A helical minibinder against a clostridial HIT family protein

The starting design is a helical minibinder of 90 residues that lays its first helix across a largely hydrophobic patch of strand and helix on its target, a HIT family protein from Clostridia.

The target sequence is: MNCKYCQKRDYLLENEFAYAKFDTNPTTPGHMLIVPKRHVTDYNYLTEQEKEAMHQLVDMSKDALAGIYNPSDYNLSMNVCEANGQAEHLYFNLIPKYVEAENTNTEIA

The starting binder is: QSISTILPNLALRLAYLEFVDRNGRLPSEEYVENTEDYLRDAEADLRDLERSPEARSPEFRRRIRRARRIIRRLRRLLARARREQARRAQ

Co-folded model of the target and the binder:
Amino acid sequence: MNCKYCQKRDYLLENEFAYAKFDTNPTTPGHMLIVPKRHVTDYNYLTEQEKEAMHQLVDMSKDALAGIYNPSDYNLSMNVCEANGQAEHLYFNLIPKYVEAENTNTEIA
Amino acid sequence: QSISTILPNLALRLAYLEFVDRNGRLPSEEYVENTEDYLRDAEADLRDLERSPEARSPEFRRRIRRARRIIRRLRRLLARARREQARRAQ
Repeated sequence: MNCKYCQKRDYLLENEFAYAKFDTNPTTPGHMLIVPKRHVTDYNYLTEQEKEAMHQLVDMSKDALAGIYNPSDYNLSMNVCEANGQAEHLYFNLIPKYVEAENTNTEIA
Repeated sequence: QSISTILPNLALRLAYLEFVDRNGRLPSEEYVENTEDYLRDAEADLRDLERSPEARSPEFRRRIRRARRIIRRLRRLLARARREQARRAQ
């Protein structure tokens, strides 16, 4: 079946081996997915070049998100796209964190 | 789309295209076309938002003006990329 992450739809950033996009169901404002272009299902199968490419996009995303959302921190985690109960396309979740509303309001540019 | 969706998308695309340009590289033809399509849709949405009741808010209008400034910068970068792509194809 067609993997939606292989199709590279609605992406905002890319380099040789990876791309980044907003998650359609964000955990917090600015939640991004960092996705290798190759269909890889396990972190250990990523080449070193692919790992470097993904981390470069993490850094670029953080720089851009800082100017847009002003988050206090980020959570970086790894999930795989599961179809039919099996792991398919690996990606990173880059999830911005915000200060609790009682203390401050989150500014949006 | 809402302004809260449009602004981040524009800002991310700007950051990427400025990075690519600063490093003396060209974005892919696919990326250029995708961004041009997005800008057309975003401009249509901004026109609708300007006519909405929300446009009475000064803050809302400031966000629309920021979005339009980013769109102008993006169009200049895309036009530059298109010219260079055409030159290299000759």

All structures here are computed, and the effect of each change is inferred from those predictions rather than measured.

In the middle of the interface, binder Leu12 sits among target Leu12, Leu13, Phe22, Met32 and Ala64. To one side, binder Pro8 rests against target Phe22, Ile68 and Tyr69, with binder Ala11 also meeting Ile68. To the other, binder Tyr16 lies on target Leu13, Glu14 and Met60 and hydrogen bonds to the Glu14 backbone. Binder Arg13 touches target Leu12, and binder Phe19 leans on target Met60.

Beyond the first helix, Ser28 in the binder's loop hydrogen bonds to target Glu14. From the second helix, Glu30 forms a salt bridge with target Lys8, while Tyr31 covers target Tyr11 and Leu12 and bonds to the latter's backbone. Arg66 in the third helix meets target Ala109. Each mutant is built on and compared with the best design so far, which I call the template.

The first mutant is Y16A/S28N, and its predicted affinity falls far below the template's. Alanine cannot supply the ring contacts or backbone hydrogen bond of binder Tyr16, and asparagine may disturb the loop's bond to target Glu14. The binder can no longer be placed reliably, and either change could be responsible.

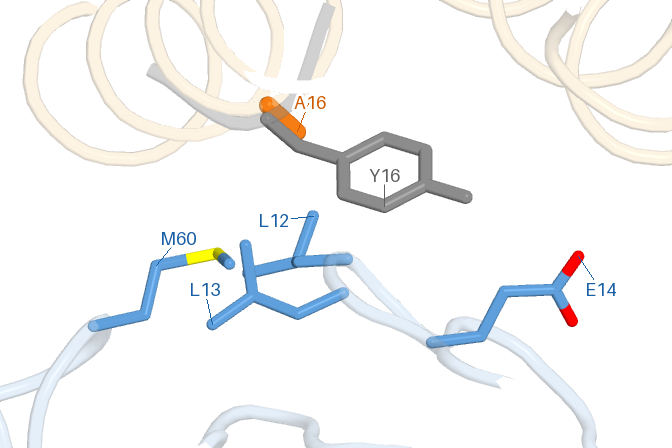
Y16A is laid onto the template's pose, with the old side chain in gray, the new one in orange, and target Leu12, Leu13, Glu14 and Met60 in blue. In every panel, a dashed line is a polar contact in that particular model; the text counts only contacts that most of the models share.

With L12K in place, the binder is predicted to hold the target far more loosely. No convincing complex emerges. The original leucine is surrounded by nonpolar target side chains, so the likely problem is the cost of burying a charge among them.

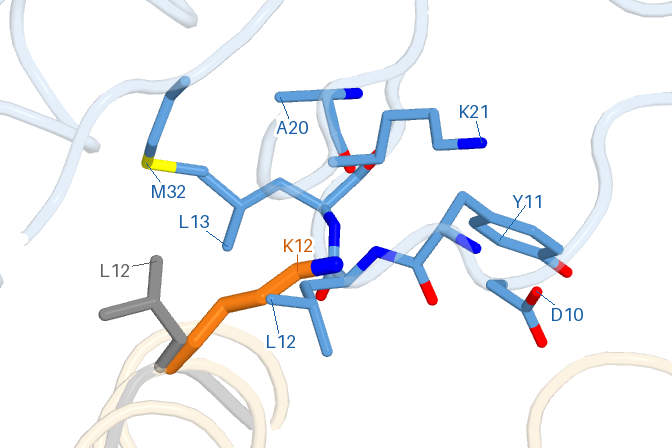
L12K is overlaid on the template's pose near target Leu12, Leu13 and Met32.

As for binding, L7M/Y16K is predicted to be severely impaired. Binder Leu7 has no lasting contact to lose, whereas lysine at 16 replaces a well-seated ring with a flexible, charged chain. I suspect the lysine, though a double change with no dependable structure cannot establish that.

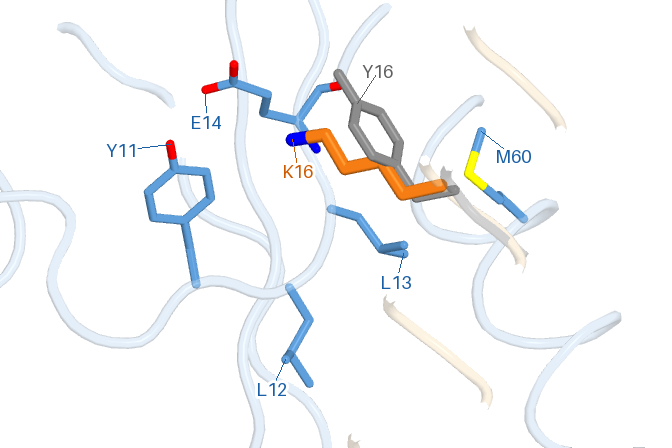
Y16K is set on the template's pose beside target Leu13, Glu14 and Met60.

For Y16E, computed affinity drops steeply. This time the loss of a defined binding position traces to binder residue 16 alone. Glutamate offers target Leu13 and Met60 little nonpolar surface and would bring a negative charge close to target Glu14, both plausible penalties.

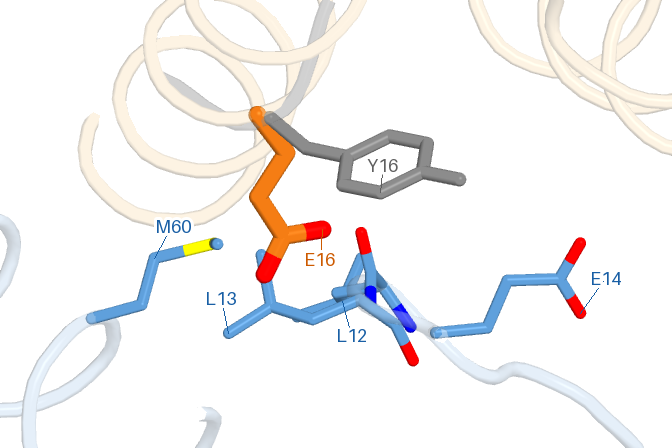
Y16E is superimposed on the template's pose with target Leu12, Leu13, Glu14 and Met60.

Once L12M is made, the binder is expected to bind more tightly. Methionine keeps all of the leucine's partners and also reaches target Ile68. Its longer, unbranched side chain probably fits this hydrophobic hollow more fully while remaining uncharged. This mutant becomes the template.

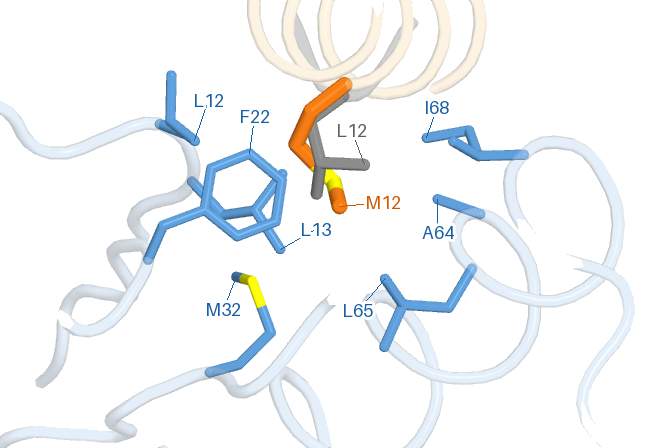
L12M is shown among target Leu12, Leu13, Phe22, Met32, Ala64 and Ile68.

In terms of modelled binding, Y16R is badly weakened. Arginine has hydrogen bond donors and a flat end group, yet the binder finds no settled position with it. Apparently a charged group of either sign is a poor substitute for the tyrosine lying on target Leu13 and Met60.

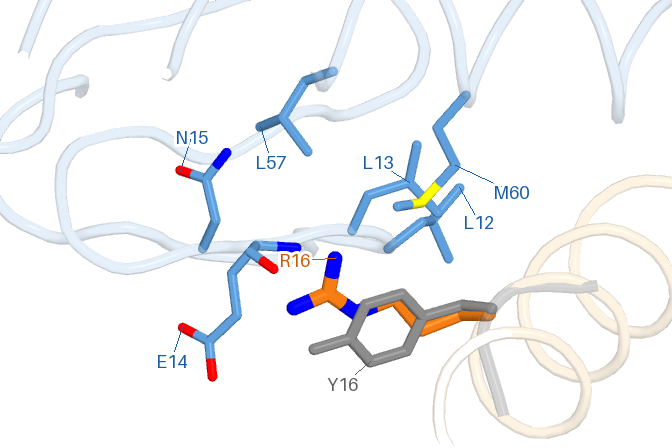
Y16R is laid onto the template's pose near target Leu13, Glu14, Asn15 and Met60.

The predicted affinity of S4E/F19Y is about level with the template's. Binder position 4 makes no consistent contact as serine or glutamate, and tyrosine at 19 leans on target Met60 as phenylalanine does. The added hydroxyl seems to contribute little, and neither change is kept.

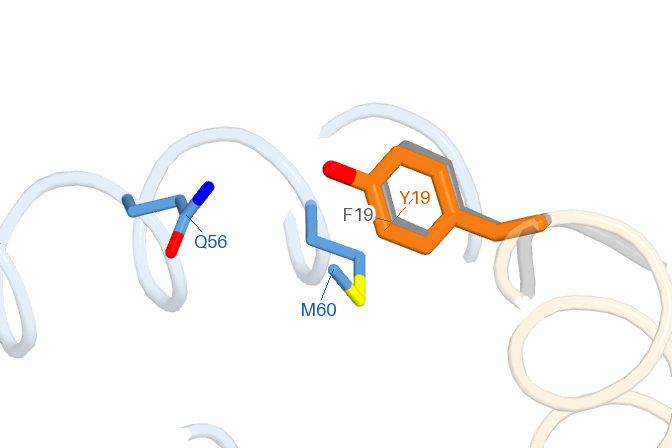
F19Y is shown beside target Gln56 and Met60.

With F19I, the binder is expected to bind much as before. Isoleucine preserves the contact with target Met60, which suggests that this part of the first helix can use an aliphatic side chain as well as a ring. The template retains Phe19.

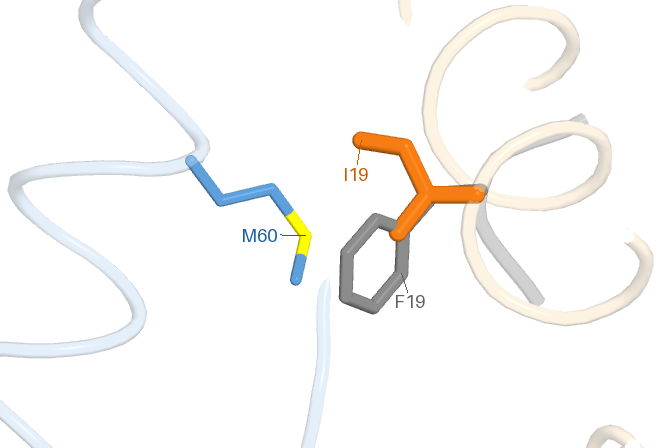
F19I is shown with target Met60.

Binding by A15Y/Q16 in place of the template's pair, that is, A15Y/Y16Q, is predicted to improve. Binder Ala15 only grazes target Ala64, but tyrosine there lies along Met60, Asp63 and Ala64 of the target helix and hydrogen bonds to Asp63. Next door, the neutral Gln16 keeps the contact with target Leu13 and the bond to the Glu14 backbone, while giving up Met60. The two residues appear to share and extend the job of the old Tyr16, though neither can take the credit alone. Both join Met12 in the template.

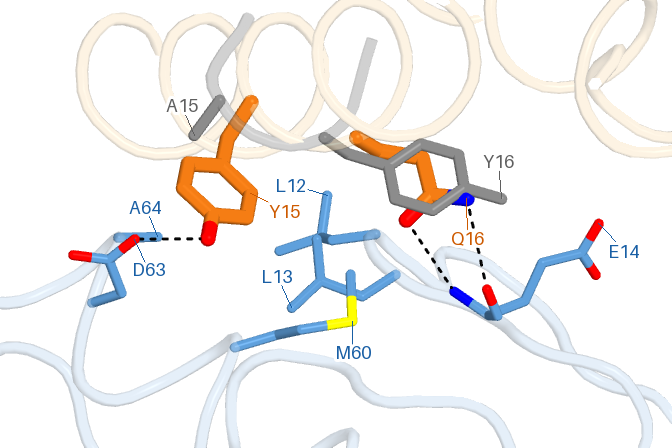
A15Y and Y16Q are shown with target Leu13, Glu14, Met60, Asp63 and Ala64.

For S4E alone, computed affinity hardly moves. This position near the start of the first helix still has no regular partner on the target. A backbone hydrogen bond appears between binder Ser28 and target Glu14, without evident benefit, and the change is left behind.

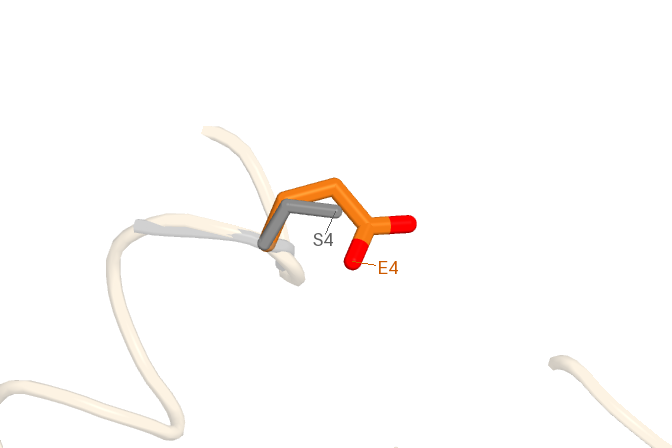
S4E is shown with no target residue near enough to draw.

Once Y15M/Y31R is introduced, the modelled grip on the target is far looser. Two binder tyrosines go at once: Tyr15, with its bond to target Asp63, and Tyr31, which in this template lies over target Tyr11, Leu12 and Glu14 and hydrogen bonds to the first two. Either loss could explain why the complex becomes so uncertain.

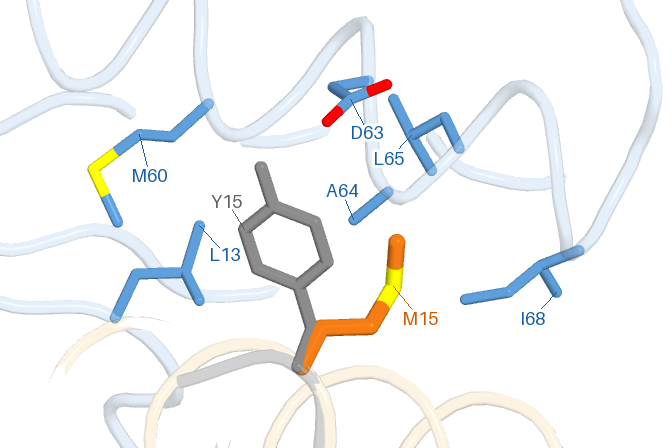
Y15M is overlaid on the template's pose near target Met60, Asp63, Ala64 and Ile68.

As far as predicted binding goes, N9W is essentially unchanged. Binder Asn9 just brushes target Leu12 and Phe22, whereas tryptophan settles against both and against Asp10. Binder Met12 also picks up target Leu65. The contacts do not explain why this extra packing brings no gain, and Asn9 stays.

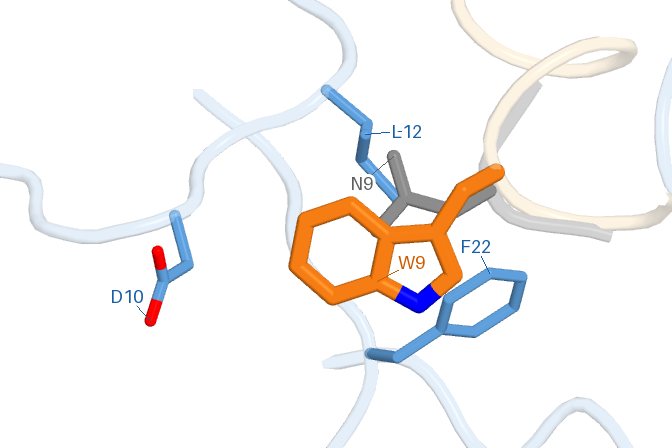
N9W is shown with target Asp10, Leu12 and Phe22.

P8M brings a decline in predicted affinity. Methionine still touches target Phe22 and Tyr69 but loses Ile68, and a backbone hydrogen bond gained between binder Ser28 and target Glu14 does not compensate. Proline's compact ring may fit this corner better, or its rigidity may help shape the first helix. The template keeps it.

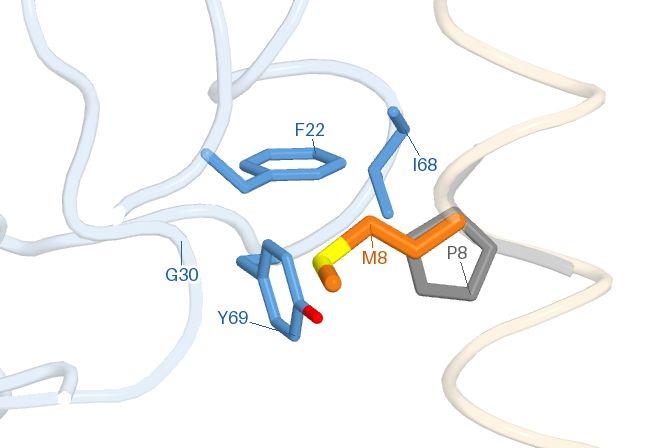
P8M is shown beside target Phe22, Ile68 and Tyr69.

With Y15M on its own, the binder is predicted to bind much more weakly. Even with binder Tyr31 intact, it has no reliable placement. Methionine lacks both the ring that lies on the target helix and the hydroxyl suited to target Asp63. Earlier templates manage with alanine here, so the dependence on Tyr15 probably arises because position 16 is now glutamine.

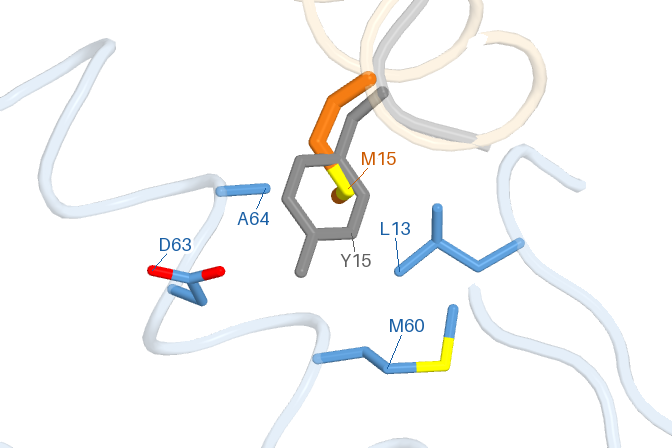
Y15M is set on the template's pose with target Leu13, Met60, Asp63 and Ala64.

On the binding side, N9K/Y15F is computed to be greatly impaired. Phenylalanine keeps the ring at binder position 15 but cannot hydrogen bond to target Asp63, which makes the hydroxyl a tempting explanation. However, lysine at 9 also brings a charge near target Leu12 and Phe22, and there is no trustworthy structure to help separate the effects.

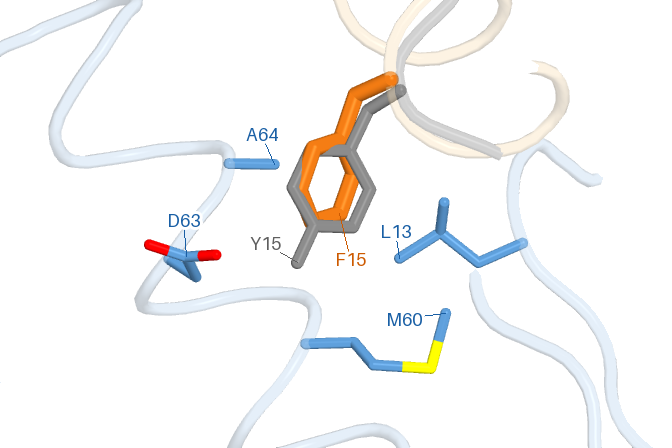
Y15F is superimposed on the template's pose near target Leu13, Met60, Asp63 and Ala64.

For M12F/S28R, expected affinity lies far below the template's. A rigid ring may be too bulky for the hollow that binder Met12 occupies, and arginine in the loop may forfeit the serine's bond to target Glu14. The binder's position is again unresolved, so both explanations remain open.

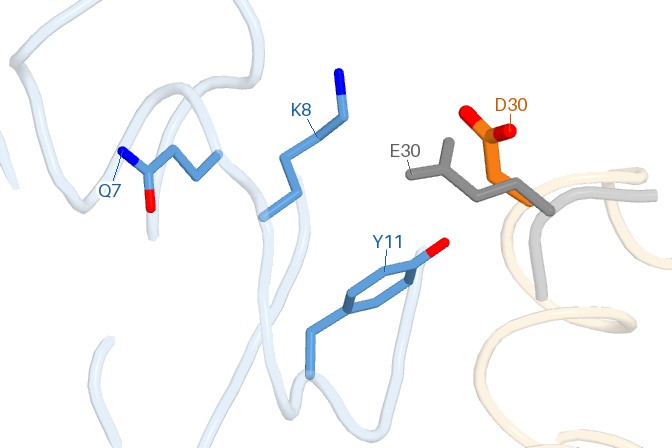

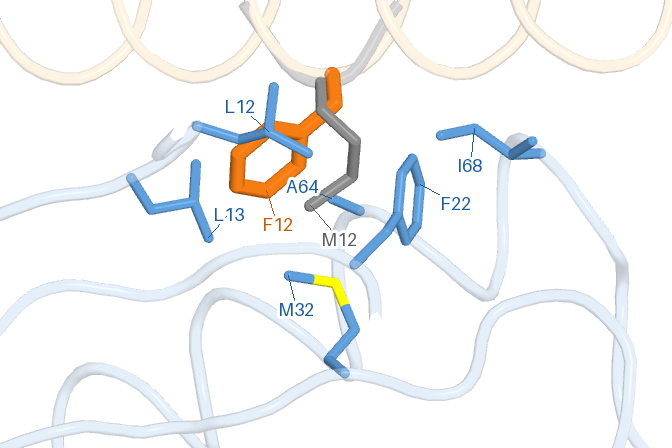

M12F is laid onto the template's pose among target Leu12, Leu13, Phe22, Met32, Ala64 and Ile68.

The best design overall is L12M/A15Y/Y16Q, which has a confidently modelled interface and is predicted to bind far better than the starting design. Adding F19L/E30D to it leaves predicted binding as before: binder Leu19 still meets target Met60, while the shorter Asp30 loses the salt bridge and only skims target Lys8 and Tyr11, and neither change is kept.

The best design's sequence is: QSISTILPNLAMRLYQLEFVDRNGRLPSEEYVENTEDYLRDAEADLRDLERSPEARSPEFRRRIRRARRIIRRLRRLLARARREQARRAQ

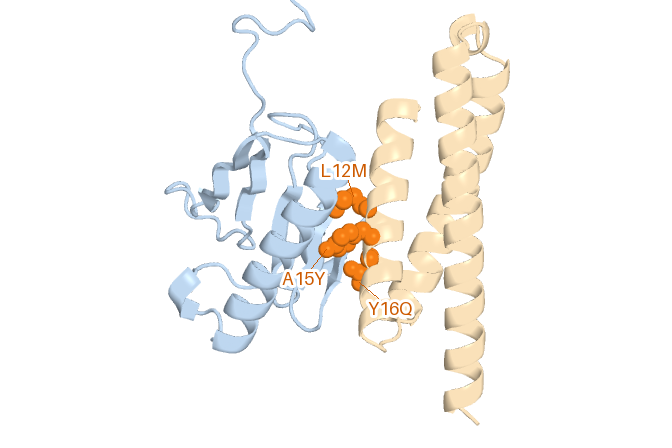
The final complex is shown with the target in pale blue, the binder in pale orange, and the L12M, A15Y and Y16Q side chains as orange spheres.

The predictions favor a binder whose first helix fills the target's hydrophobic patch and makes hydrogen bonds at its edges. At binder position 12 they prefer a flexible nonpolar side chain, methionine over leucine, and at position 8 compact proline over methionine. They favor tyrosine at 15, reaching target Met60 and Asp63, paired with neutral glutamine at 16, bonded to the backbone of target Glu14. Binder Ser28 and Tyr31 are sensible to keep, although neither is tested alone.

There is more freedom at binder position 19, where several sizeable side chains serve against target Met60, and little appears to hinge on glutamate at 4, extra packing at 9 or the salt bridge from 30. What the predictions disfavor is a charge at 12 or 16, or the loss of Tyr15 once its neighbor is glutamine.